The starting design was a 122-residue nanobody set against MraZ, a transcriptional regulator from Kordiimonadaceae. Every structure and outcome here was computed, and none was measured in an assay.

Target sequence: MALFLSTFTMKVDKKGRVSVPAPFRAAVDGGSFKGVVVYRALKGHFLEGADLAYLEDLSQKIYSDFGPFDDDQMAVATAILAGASQLPFDGDGRVLLPPDLKAFAGIEDQATFAGIGHKFQVWNPAAFEAHKAAQLPLAPKAAAKLTPFPPRGQS

Starting nanobody: QVQLVESGGGLVQPGGSLRLSCAASGFIISDFVMGWYRQAPGKQRELVARFFGGGVTVYADSVKGRFTISGDNAKNTVYLQMNSLKPEDTAVYYCNAGGYDPRRDGKAKNYWGQGTQVTVSS

The two are predicted to dock like this:
């Protein structure tokens, strides 16, 4: 499972090509697909991205958490799985952002990649700064809800 | 038929308030990054506010703390609450929708309203 950390703002060329940050490319390097998978976020106008293994796990979870005839399964699968794009790296470590995803996130000549653990997000840079300003004050109270790490050796 | 219709503009004294509305038809506002821009005479159109959903809003520095953008998905309408108005806020204000609607033609779209005049003077 890839781990994505830190925030990077990258230039987007006129064709929609953008370099994926080198640490993020390194995080997915162990997989069979040489690229990232990107889809629309459900809670706002930004993109989520991960390696292909994460999407395989997400697909399995969608199938297992909803019954085979559940309308919610169809809604989530359509939005995330059918809406996902597998974006291969070129020789320079860039991907081509599909025009529909670029427009959905309001991405123009720059994109901010934010690692948030097992996935990352791709944002309009000003929108990310507004998002960060709204989230950071909430973090202390939210973090207090985390349970302690289990003792080593119990895994 | 896609349409954005602004309303709520007018003449107001400095320090006053106005609420602009942008009623959208032919698309769902939550599918788009909705925004307000303005253009003063002899100047280029400039960003005022954008609404990225999920509580994420971006403002021009000149209006931060005075203007608030919001959306009402049930009415398919975006608002701009403008408080503590100043003469330099005088402009035509335009509603904008940027995004992609797969239910139409599958191309990225950038829709504009007709504009509404806001005049702030003594």
């Amino acid at each position: 499972m890839a781990l994505f950390l830190s925030t990077f703002t990258m230039k987007v060329d006129k064709k929609g090509r953008v370099s994926v940050p080198a640490p993020f490319r390194a995080a997915v390097d162990g997989g069979s697909f040489k690229g990232v998978v990107v889809y629309r976020a459900l809670k706002g106008h930004f993109l989520e991205g991960a390696d292909l293994a994460y999407l395989e796990d997400l697909s399995q979870k969608i199938y297992s958490d909803f019954g085979p005839f559940d309308d919610d399964q169809m809604a989530v699968a359509t939005a995330i799985l059918a809406g996902a794009s597998q974006l291969p790296f070129d020789g320079d470590g860039r991907v081509l952002l599909p025009p529909d995803l670029k427009a959905f996130a309001g991405i123009e000549d720059q994109a901010t990649f934010a690692g948030i653990g097992h996935k990352f997000q791709v944002w309009n840079p000003a929108a990310f700064e507004a998002h960060k300003a709204a989230q950071l004050p909430l973090a202390p109270k939210a973090a207090a809800k985390l349970t302690p790490f289990p003792p080593r050796g119990q895994s | 038929q896609v349409q954005l219709v602004e309303s709520g503009g007018g003449l107001v004294q400095p320090g006053g308030s106005l609420r602009l509305s942008c009623a959208a038809s032919g698309f769902i506002i939550s599918d788009f990054v909705m925004g307000w821009y303005r253009q003063a005479p002899g100047k280029q159109r400039e960003l005022v506010a954008r609404f990225f959903g999920g509580g994420v809003t971006v403002y021009a520095d000149s209006v931060k703390g005075r203007f608030t953008i919001s959306g009402d998905n049930a009415k398919n309408t975006v608002y701009l609450q403008m408080n503590s108005l100043k003469p330099e806020d005088t402009a035509v204000y335009y509603c904008n929708a940027g995004g992609y609607d797969p239910r139409r033609d599958g191309k990225a779209k950038n829709y504009w309203g007709q504009g509404t005049q806001v005049t702030v003077s003594s």

With both chains numbered sequentially, the nanobody sat around the target's loop residue H45 and the helices nearby. In CDR1, S30 and F32 made backbone hydrogen bonds to H45, and V33 lay against it. In CDR2, F52 paired backbones with H45 and rested on target H45, N124 and A127, while G54 paired backbones with target K43. Binder V56 covered target W123, A127 and H131, and V58 covered A126 and A127. From CDR3, Y100 leaned on target D100.

## Round 1: D31W+R50E

Binder D31 in CDR1 grazed target H45 and F104, and R50 in CDR2 grazed target G106, E108 and N124. With both changed, the design was far less likely to bind, by the model, and had no reliable placement. Glutamate may have repelled E108, or tryptophan may have been too bulky.

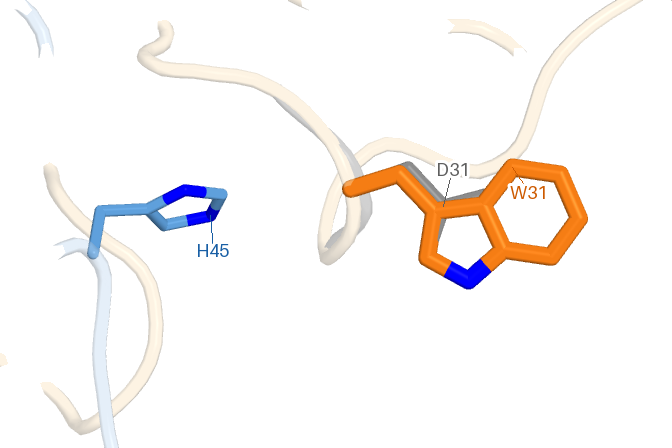
D31W near target H45, with the old side chain gray, the new one orange and target residues blue. Dashes in these pictures mark polar contacts in a single prediction; the text follows the consensus of the predictions, so the two can differ.

## Round 2: R50T+V56Q

In CDR2, R50 lay at the edge of target E108, and V56 covered target W123, A127 and H131. The modelled interaction got much weaker, leaving no dependable pose. Polar glutamine may have suited that largely nonpolar patch poorly, though losing the arginine could also explain it.

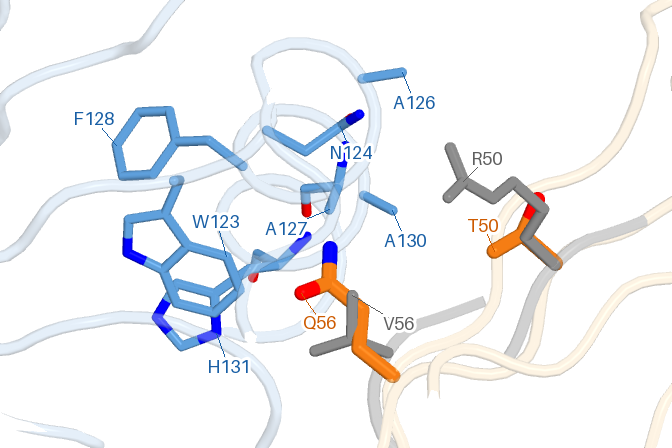
V56Q and R50T among target W123, N124, A127 and H131.

## Round 3: S30N+F32Y+G54E

Binder S30 and F32 had made backbone hydrogen bonds to target H45, and G54 one to target K43. The trio was predicted to bind better and became the parent. Y32 kept its bond, but N30 only brushed target H45 and F104, E54 had no steady partner, and binder V58 lost target A127. These contacts did not explain the gain.

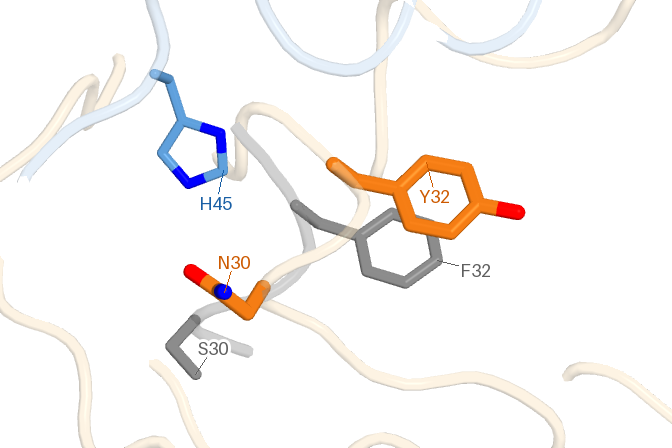
S30N and F32Y beside target H45.

## Round 4: N30D+V33Y+P102V

In CDR1, N30 brushed target H45 and F104 and V33 lay against H45, while P102 in CDR3 had no lasting contact. Together the changes were predicted to destabilize the complex greatly, and its geometry became uncertain. Tyrosine may have overfilled the valine's space, but it was not tested alone.

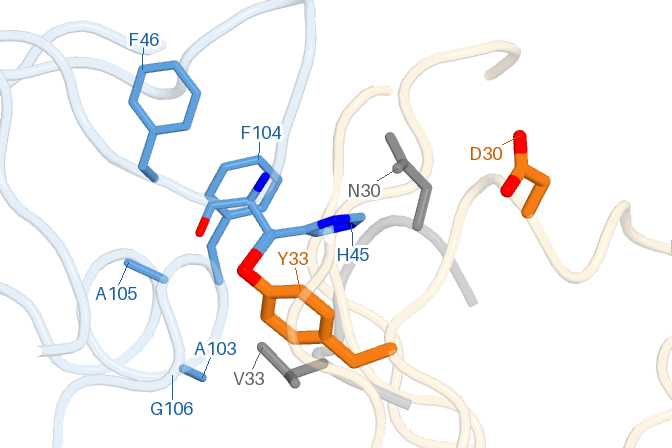
V33Y and N30D near target H45, A103 and F104.

## Round 5: F51V+F52L+Y100H

Binder F51 skimmed target H45, F52 engaged target H45, N124 and A127, and Y100 had no steady contact in this parent. Predicted binding was far worse, with no convincing pose. Removing two adjacent rings may have undermined CDR2, though the histidine could have contributed.

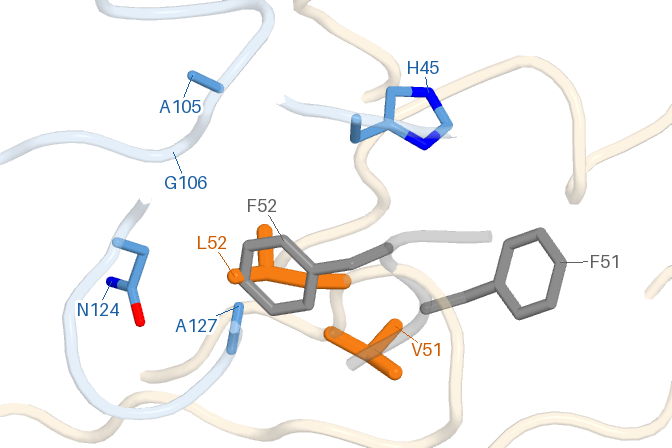
F52L and F51V near target H45, N124 and A127.

## Round 6: F51R

This change replaced a CDR2 phenylalanine that only skimmed target H45. By the model, binding became much less likely. R51 found no steady partner, binder Y32 and F52 lost their backbone bonds to H45, and V56 came off target H131. The phenylalanine probably supported the loops from behind, a job that charged, flexible arginine would do poorly.

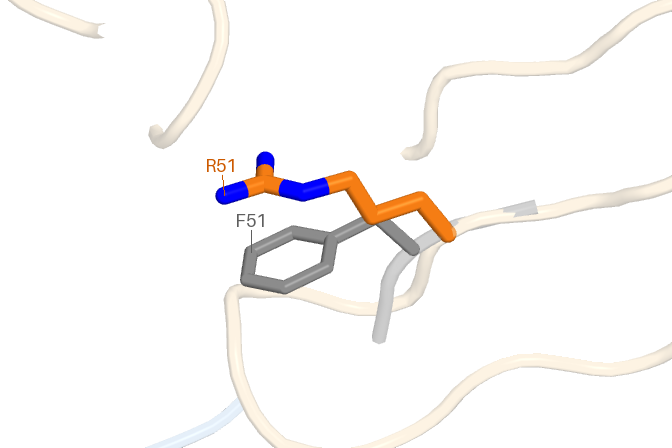
F51R, with no target residue close enough to be drawn.

## Round 7: Y32Q+G99S

Binder Y32 had a backbone hydrogen bond to target H45, and G99 in CDR3 had no regular contact. The modelled interaction was essentially unchanged, so the parent was kept. Q32 traded the bond for contact with target A103, which S99 also brushed. Binder N30 gained a hydrogen bond to H45, and V33 reached target G106. Gains and losses may simply have cancelled.

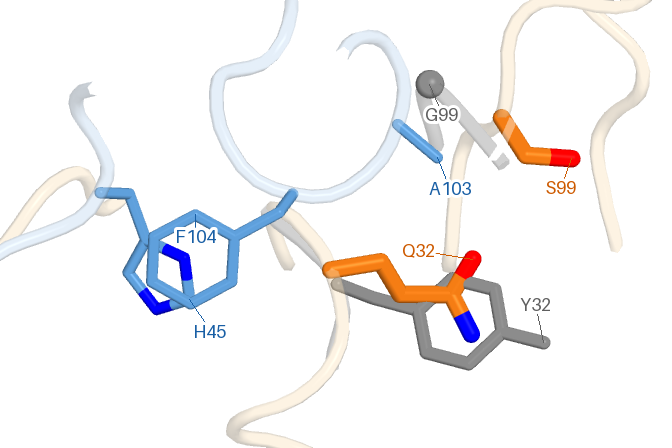
Y32Q and G99S near target H45, A103 and F104.

## Round 8: T57A

T57 in CDR2 made only glancing contact with target A130. Trimming it to alanine was predicted to stabilize the complex, and the change was carried forward. A57 touched A130 just as lightly, but neighbouring V58 regained target A127. Removing a branched side chain perhaps let this stretch settle against the helix.

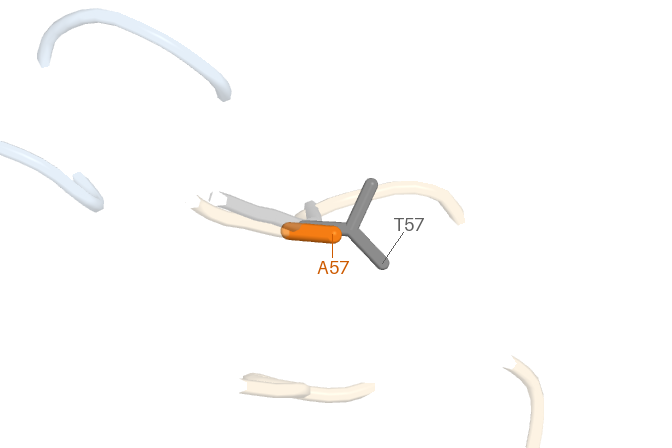
T57A, with no target residue near enough to appear.

## Round 9: R50F+V58Y

In this parent, binder R50 formed a salt bridge with target E108, and V58 covered target A126 and A127. The variant was predicted to bind far worse and could not be placed reliably. Phenylalanine could not supply the charge pair, and tyrosine may have crowded the helix; either might have been enough.

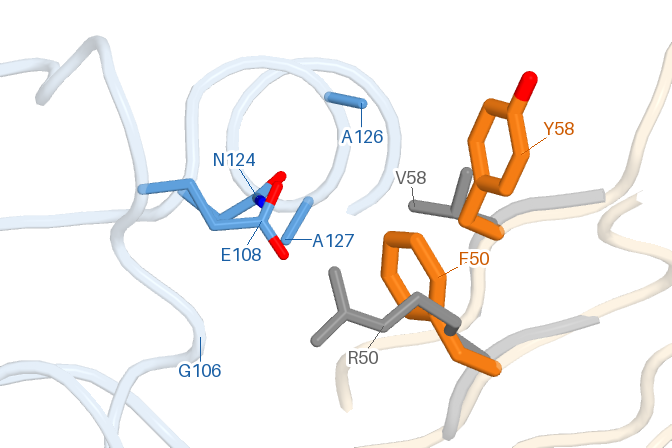
R50F and V58Y near target E108, N124, A126 and A127.

## Round 10: N30R+Y32W+V33L

All three positions faced target H45 from CDR1: N30 brushed it and target F104, Y32 made a backbone bond to it, and V33 lay against it. The modelled interaction weakened sharply, and no clear pose emerged. Three larger side chains may have been more than this surface could accommodate.

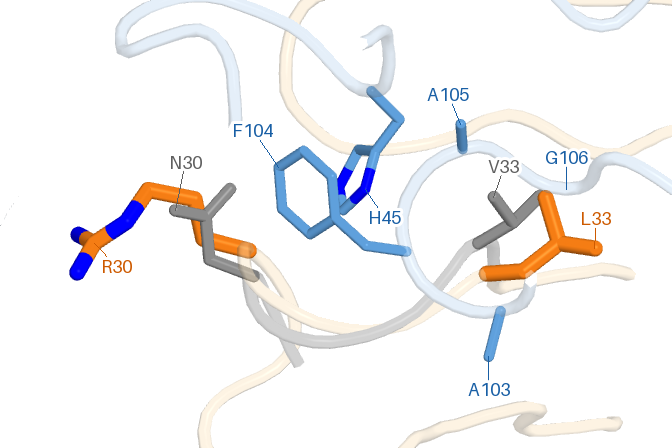
V33L and N30R near target H45, A103 and F104.

## Round 11: V33I+F52L

Binder V33 and F52 both rested on target H45, with F52 also pairing backbones with it and reaching target N124 and A127. The pair of changes made binding far less likely in the model, with no trustworthy placement. Both were hydrophobic swaps, which suggested that shape mattered around H45, though their effects could not be separated.

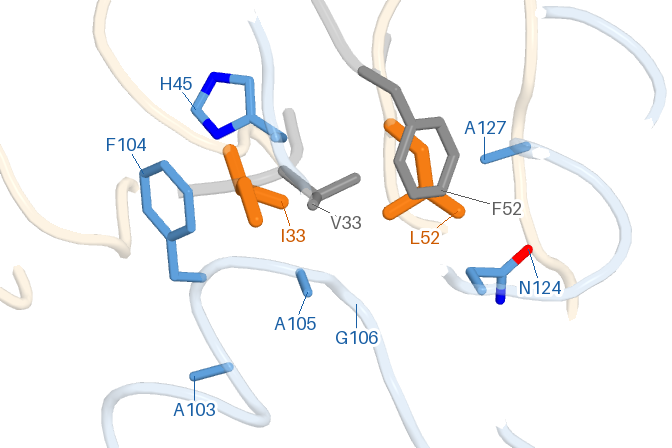
F52L and V33I near target H45, N124 and A127.

## Round 12: Y32L+G98R

Binder Y32 held its backbone bond to target H45, while G98 in CDR3 had no steady contact. This design was predicted to bind better and became the parent. R98 lay against target E108 and formed a salt bridge with it, and binder Y100 settled onto target P99, D100 and A103. L32 only grazed target H45 and A103. The new charge pair plausibly anchored CDR3, although leucine may have shared in the gain.

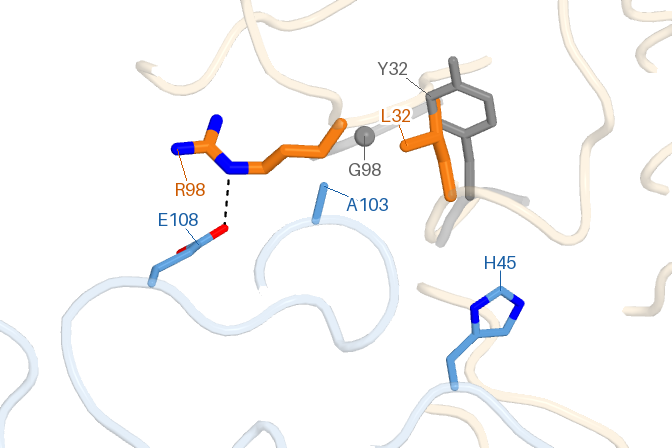
G98R and Y32L near target H45, A103 and E108.

## Round 13: F52L

Here the only change was to binder F52, which paired backbones with target H45 and spanned H45, N124 and A127. It was predicted to destabilize the complex severely, and no pose was well supported. Leucine retained the backbone groups, so the broad, flat ring was probably what mattered. This change might also have accounted for rounds 5 and 11.

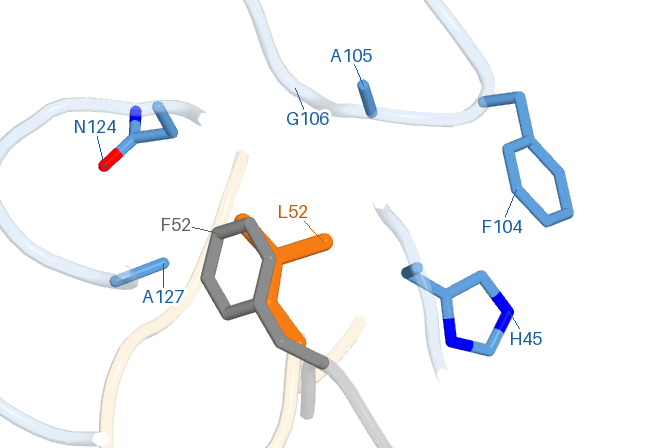
F52L among target H45, N124 and A127.

## Round 14: L32F+F52P

Binder L32 grazed target H45 and A103, and F52 held its central contacts with target H45, N124 and A127. The modelled interaction became far weaker, with the placement unresolved. Proline was the likelier cause, since it lacks both the ring and a backbone NH, and the starting design had accommodated F32.

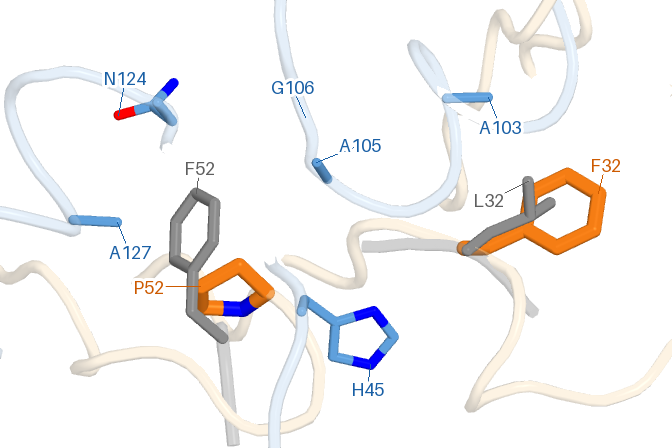
F52P and L32F near target H45, A103, N124 and A127.

## Round 15: V58M+G106I

Binder V58 covered target A126 and A127, and the binder's own G106, in CDR3, brushed target P99. Binding was predicted to be much worse, and the model found no secure pose. Methionine may have been too long for the shallow alanine surface, or isoleucine may have restricted a turn that needed glycine.

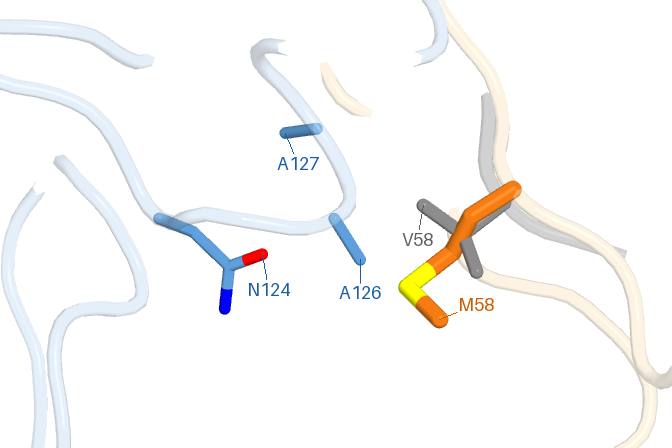
V58M near target N124, A126 and A127.

## The best design and what the target wants

The round 12 design was the best overall, carrying S30N+F32L+G54E+T57A+G98R. It was predicted to bind far better than the start, with a confidently modelled interface.

Final nanobody: QVQLVESGGGLVQPGGSLRLSCAASGFIINDLVMGWYRQAPGKQRELVARFFGEGVAVYADSVKGRFTISGDNAKNTVYLQMNSLKPEDTAVYYCNARGYDPRRDGKAKNYWGQGTQVTVSS

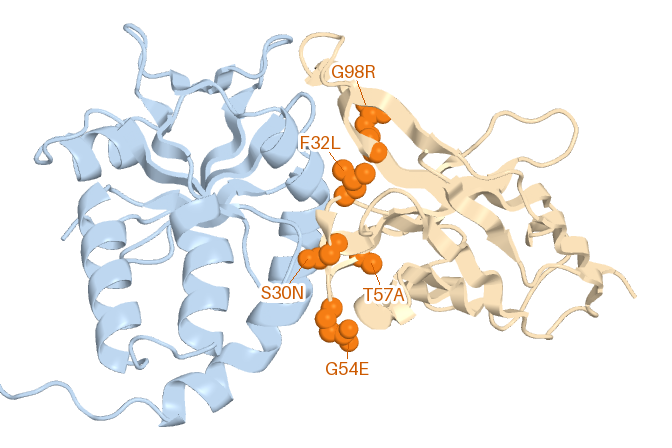
The whole final complex, with the target pale blue, the binder pale orange and side chains that differ from the start as orange spheres.

The predictions favored an aromatic ring at binder position 52, spanning target H45, N124 and A127, with its backbone paired to H45. They also favored phenylalanine at 51, apparently as support. Compact valines at 33, 56 and 58 suited target H45 and the helix face running from A126 to H131, and alanine was preferred to threonine at 57. Target E108 was best met by positive charge, from binder R50 and R98, while binder Y100 covered target P99, D100 and A103. Position 32 was more forgiving, accepting phenylalanine, tyrosine, glutamine and leucine in different backgrounds.

The clearest changes to avoid were F52L and F51R, each predicted to be very damaging alone. The model also disfavored every design that removed R50 or enlarged one of the three valines, though those changes always came with others, so that evidence was less direct.